Interviewer: What surface does the binder cover? The target is a DUF6503 family protein from Lacihabitans, possibly a single domain of it, and the binder is a 74-residue minibinder.

Target: MIKKLLLIFLVPTGLSAQKLTAFDIVSKSIYAHDPFNNFEKFEGIFNYQIVRDKQATRNFTLAFNKPKDSFEYIVNTDSVSFKQKIKKGKCYLEANNRKKISSDLIKKYDITCERTQYLEKVYNYLFGLPFKLKDPGVIISEQYSEKFFNGKTRYEIAVEFEKNTGTDHWYFYFDKKDFLLAGYKFHHDISKKDGEFIYLSDYEKFNGIIMPKTKKWHWNQTSEHFRTDKLEIVDKK

Starting binder: MSRKEYVEDLFDQLKDLAERLSNATEEDVEKFYRIFREFIKHADIFALMKLLFYFDDFYDKLVEALEKLEEEEQ

Designer: Its third helix lies across a hydrophobic patch that includes target Y118, V122, Y125, W170 and F186. Around this are a target loop carrying T165 and charged target residues such as R52, R58, K108 and D110. Nothing here is made or measured; all structures and binding effects are predictions.

Interviewer: The first candidate is E26A+Y33L+F36T+E67R. The binder's two glutamates pair with target K107 and K108, while Y33 rests on target D110 and F36 on target Y118. Does this favour binding or disfavour it?

Designer: It strongly disfavours it in the prediction. L33 only grazes target D110, and the other three have no lasting contact. Losing two salt bridges and aromatic packing together probably explains it.

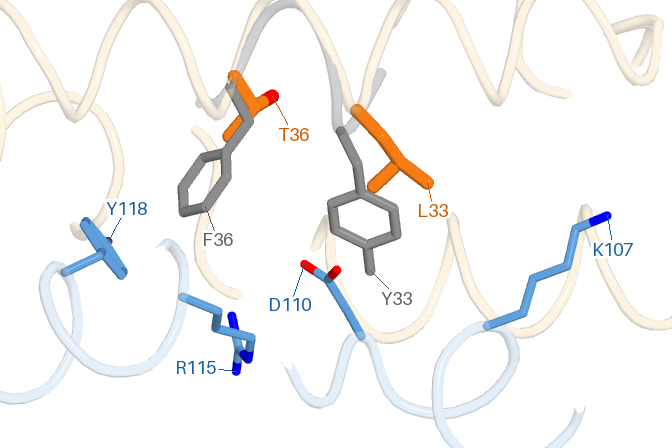
F36T and Y33L near target D110 and Y118, with old side chains gray, new ones orange and target residues blue. Each close-up shows one of several predicted models, with close polar atoms joined by dashes; the text counts only contacts that most of the models share.

Interviewer: Take R3N+Y33D+I45V+K50R. R3 touches target T165, Y33 target D110, and I45 target K121 and Y125; K50 contacts target D168, F186 and H188. Is binding tighter or looser?

Designer: Much looser, as modelled. R50 keeps the polar bonds but leaves target F186, V45 leaves target K121, and N3 and D33 contribute little. An aspartate near target D110 may also be repelled.

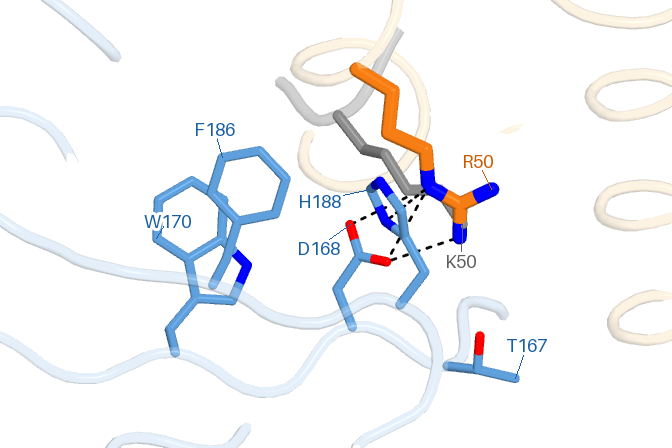
K50R with target D168, F186 and H188.

Interviewer: In A43Y+F46M+F53Y+D60K, A43 skims target T165, F46 and F53 sit among target aromatics including W170, and D60 pairs with target R52 and R58. Does it bind more or less avidly?

Designer: Far less avidly, by prediction. No reliable pose emerges, so the new contacts are unknown. A lysine facing two arginines is one plausible cause.

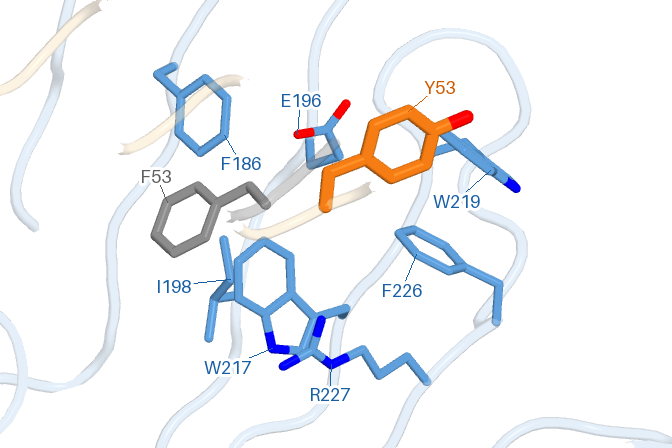
F53Y with target F186, I198 and W217.

Interviewer: What does E26Q+K50V+F53M+V63G do to the strength of the complex? E26 and K50 pair with target K107 and D168, F53 reaches target I198, and V63 lies against target K108 and Y109.

Designer: It is predicted to weaken it. V50 and M53 still pack on target W170 and F186, but both salt bridges go, along with the reach to target I198. G63 hardly touches the target, and glycine may also loosen the helix.

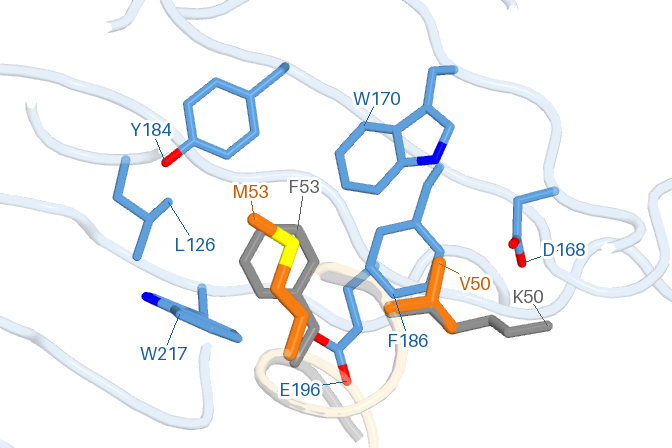
F53M and K50V with target D168, W170 and F186.

Interviewer: Following D44S+F46Y+Y59F+E70Y, how does the binder compare with the running best? D44 hydrogen-bonds to target T165, F46 nestles among target Y125, V159, F161 and W170, Y59 bonds to target Y109's backbone, and E70 pairs with target K108.

Designer: It is expected to bind much worse. Those polar bonds all disappear, and Y46 loses target V159 and W170. I suspect the loop bonds matter, and that the pocket accommodates a hydroxyl poorly.

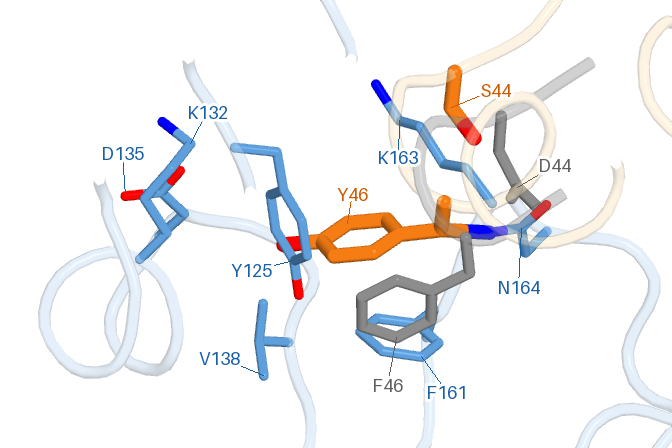
F46Y and D44S with target Y125, F161 and K163.

Interviewer: Does E26Y+I45V favour binding? E26 pairs with target K107, and I45 spans target K121 and Y125.

Designer: The prediction disfavours it. Y26 finds no stable partner, and the shorter V45 keeps only target Y125. Either loss could be responsible.

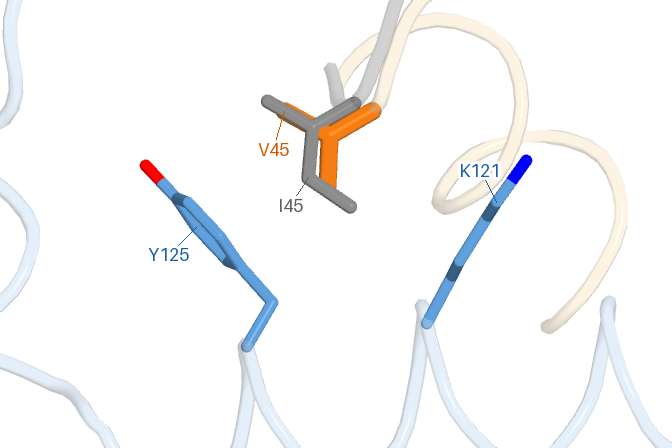
I45V with target K121 and Y125.

Interviewer: Consider M49I+D57R. M49 packs against target V122, Y125, L126 and W170, and D57 pairs with target R52. Tighter or looser?

Designer: Tighter, as computed, so both mutations enter the running best. I49 keeps all four partners, and binder L52 and F53 gain target W217 and W219 respectively. The stiffer, branched isoleucine may seat the helix better, but the mutations are not separated, and R57 gives up a salt bridge.

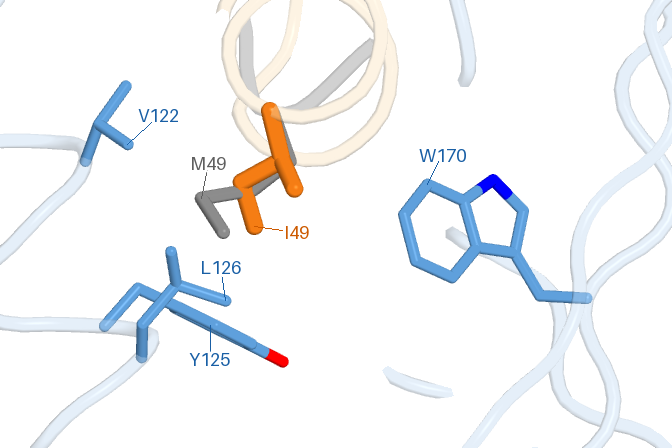
M49I with target V122, Y125, L126 and W170.

Interviewer: Is D44Q+R57I+D60R+K61L more or less avid than this running best? D44 bonds to target T165, R57 brushes target R52, D60 pairs with target R52 and R58, and K61 touches target Q55.

Designer: Far less avid, the model suggests. I57 packs against target R52, but Q44 loses the loop bonds, L61 loses contact, and R60 forms neither salt bridge. Positive charge at binder position 60 again seems ill suited to the target's arginines.

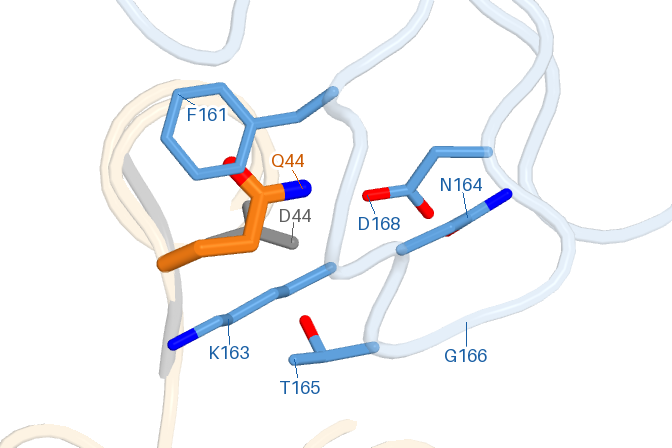
D44Q with target F161 and T165.

Interviewer: What does F36L+D44Q+F46L+L51Y do to the complex? F36 and L51 both lean on target Y118, D44 holds target T165, and F46 fills the pocket beside target F161.

Designer: It weakens it in the model. L36 loses contact, Y51 turns to target H188, and Q44 packs without hydrogen bonds. L46 no longer reaches target V159 or E160, so leucine probably underfills that pocket.

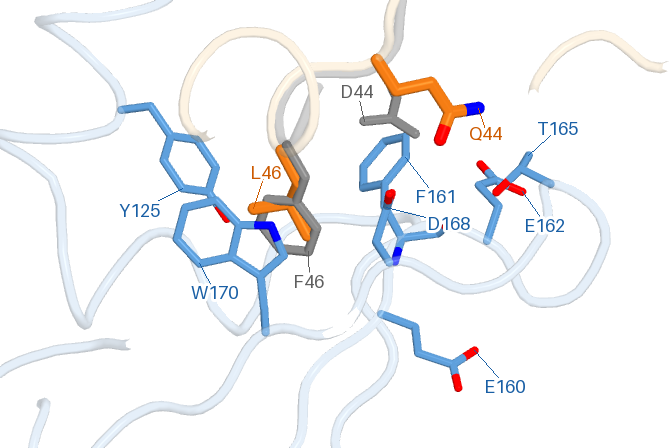
F46L and D44Q with target Y125, F161, T165 and W170.

Interviewer: How does L52V+Y54F+E64R+E70D compare? L52 packs against target V122, Y123 and W217, Y54 bonds to target E196, E64 has no regular partner, and E70 pairs with target K108.

Designer: Its predicted binding is much worse. D70 keeps the salt bridge and R64 stays free. Likelier causes are V52, which reaches only target V122, and F54, which lacks the hydroxyl for bonding to target E196.

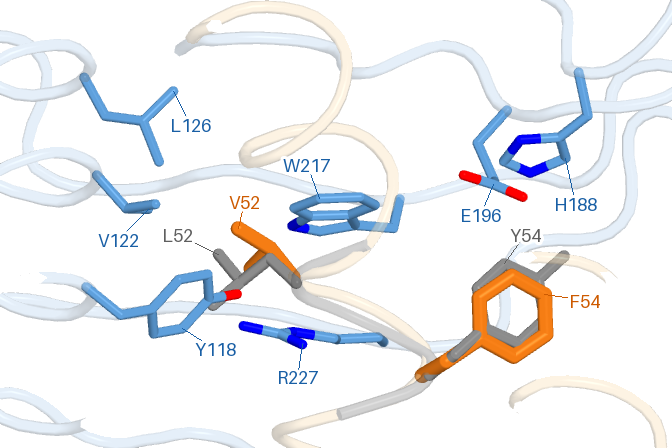
L52V and Y54F with target V122, E196 and W217.

Interviewer: Does Y33R+I40V+Y59Q+L66F favour binding or disfavour it? Y33 rests on target D110, I40 on target E114 and Y118, Y59 on target R58, Y109 and R115, and L66 on target K108.

Designer: The prediction favours it, and all four join the running best. R33 forms a salt bridge with target D110, binder R37 gains one with target E114, and F66 covers target K107 as well as K108. V40 and Q59 retain only faint contacts. Better charge matching plausibly outweighs the lost packing, though no single mutation can take the credit.

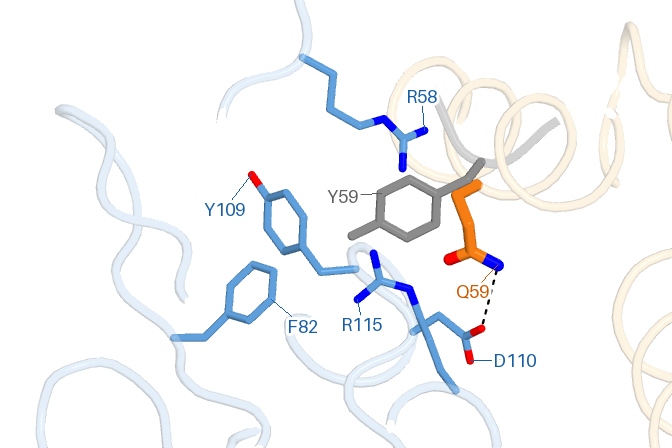
Y59Q with target R58, Y109 and R115.

Interviewer: Is E26R+F36L+F53L+E67Y tighter or looser? The glutamates now only graze target K107 and K108, while F36 packs against target E114 and Y118, and F53 against target W219 and F226.

Designer: Much looser in the prediction, and the pose moves. Y67 bonds to target K108, but R26 is unengaged, L36 leaves target Y118, and L53 switches to target F186 and W217. The two rings may help hold the binder in position.

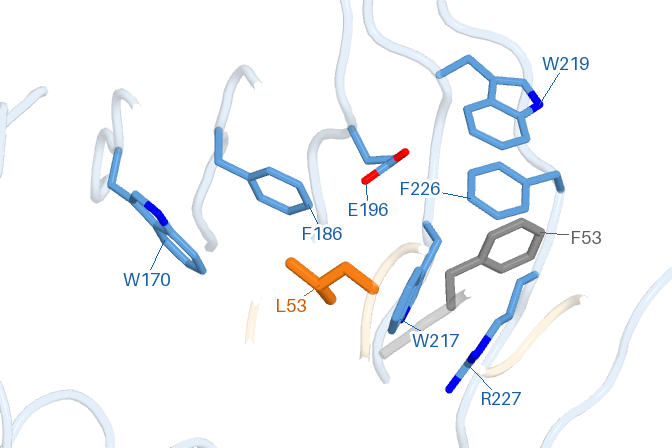
F53L with target F186, W217, W219 and F226.

Interviewer: In F11Y+I45F+I49F+F55D, F11 touches target H188, both isoleucines meet target Y125, and F55 lies on target R115 and Y118. More avid or less?

Designer: Less avid, as computed. Y11 keeps its partner, F45 shifts toward target V122 and L126, and F49 toward target F186 and W217. D55 pairs with target R115 but abandons target Y118. The bulkier rings may disturb the fit despite their new contacts.

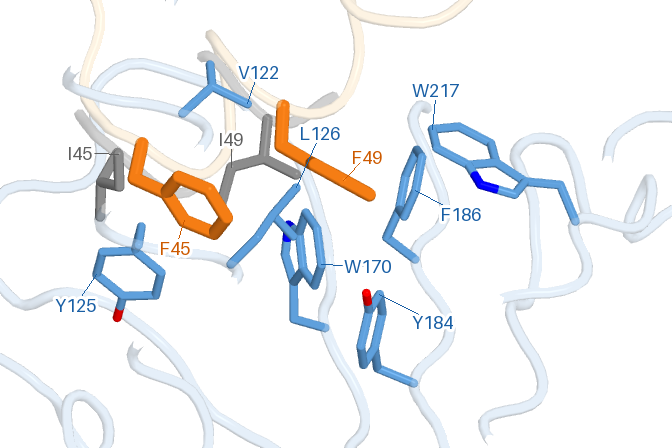
I49F and I45F with target V122, L126, F186 and W217.

Interviewer: What does R3N+F55W+D60N+F66L do to the complex? R3 pairs with target E162, F55 covers target R115 and Y118, D60 pairs with target R52 and R58, and F66 covers target K107 and K108.

Designer: It is predicted to weaken it greatly. W55 adds target L119, but L66 loses target K107 and both asparagines forfeit salt bridges, N60 bonding to target Q55 instead. This suggests that binder position 60 needs a negative charge, beyond simply being polar.

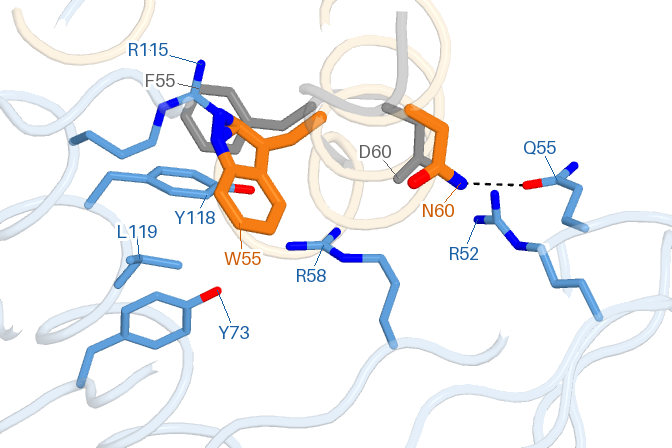
F55W and D60N with target R52, Q55, R58 and L119.

Interviewer: How does K50R+L51I+D56F+F66W compare? K50 contacts target W170, F186 and H188, L51 skims target Y118, D56 pairs with target R58 and R227, and F66 lies on target K107 and K108.

Designer: It is expected to bind worse. I51 packs against target Y118, W66 adds target D104, and R50 pairs with target D168 while leaving W170 and H188. F56 finds target I50, F60 and Y123, but that packing may not repay two lost salt bridges.

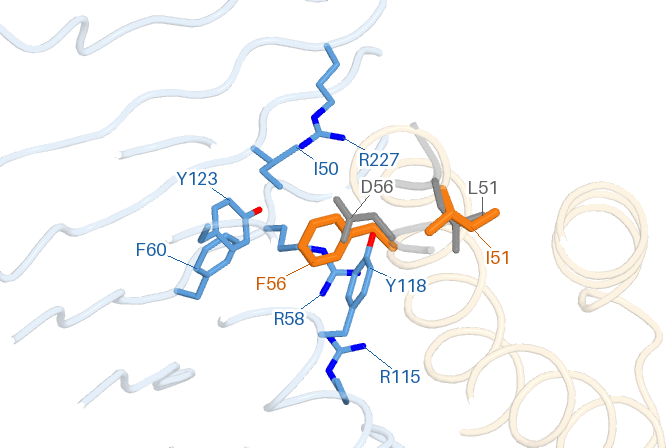
D56F and L51I with target I50, R58, Y118 and R227.

Interviewer: Does F11M+R37V+F46P+E67M favour binding? F11 touches target H188, R37 pairs with target E114, F46 fills its pocket, and E67 brushes target K108.

Designer: The model disfavours it. M67 changes little, but M11 loses contact, V37 loses the salt bridge, and P46 keeps only target F161 and W170. Proline probably leaves much of the pocket empty.

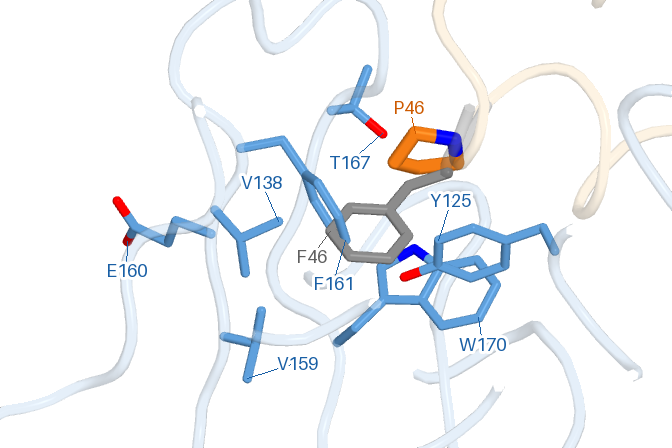
F46P with target Y125, V159, F161 and W170.

Interviewer: Is R3Q+F36A+Y54F+E67P tighter or looser? R3 bonds to target E162 and T165, F36 rests on target E114 and Y118, Y54 lightly touches target H188, E196 and W219, and E67 grazes target K108.

Designer: Looser, by prediction. F54 packs against target H188 and Q3 against target T165, but the salt bridge is gone and A36 and P67 lose contact. Proline may also distort the binder's helix.

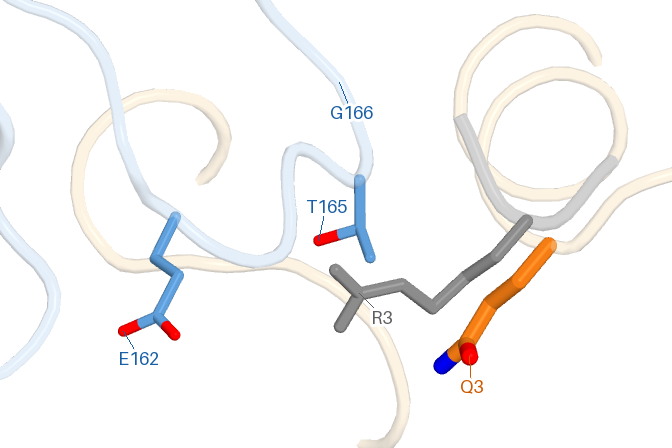
R3Q with target E162, T165 and G166.

Interviewer: Which design is best overall?

Designer: The one carrying Y33R+I40V+M49I+D57R+Y59Q+L66F. It has a confidently modelled interface and is predicted to bind better than the start.

Final binder: MSRKEYVEDLFDQLKDLAERLSNATEEDVEKFRRIFREFVKHADIFALIKLLFYFDRFQDKLVEAFEKLEEEEQ

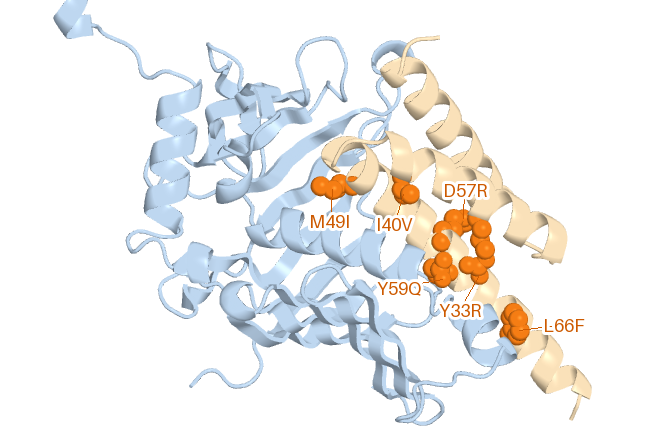
The whole final complex, with the target pale blue, the binder pale orange and side chains that differ from the start as orange spheres.

Interviewer: What does this target want from a binder?

Designer: The predictions favour a closely fitted hydrophobic core: binder F46 in the pocket by target F161 and W170, F53 by target W219 and F226, and F36 and F55 on target Y118, with aliphatic I45, I49 and L52 between them.

Around that core they favour matched polar groups. Binder D56 and D60 face target arginines, R33 and R37 face target D110 and E114, and D44 hydrogen-bonds to the target loop around T167. Binder K50 reaches target F186 and H188, and F66 lies along target K107 and K108.

They argue against shrinking the core residues, enlarging binder positions 45 and 49 together, replacing D44, or removing the negative charge at binder positions 56 and 60. Since the mutations come in groups, each preference is an inference, and extra contacts alone do not guarantee better predicted binding.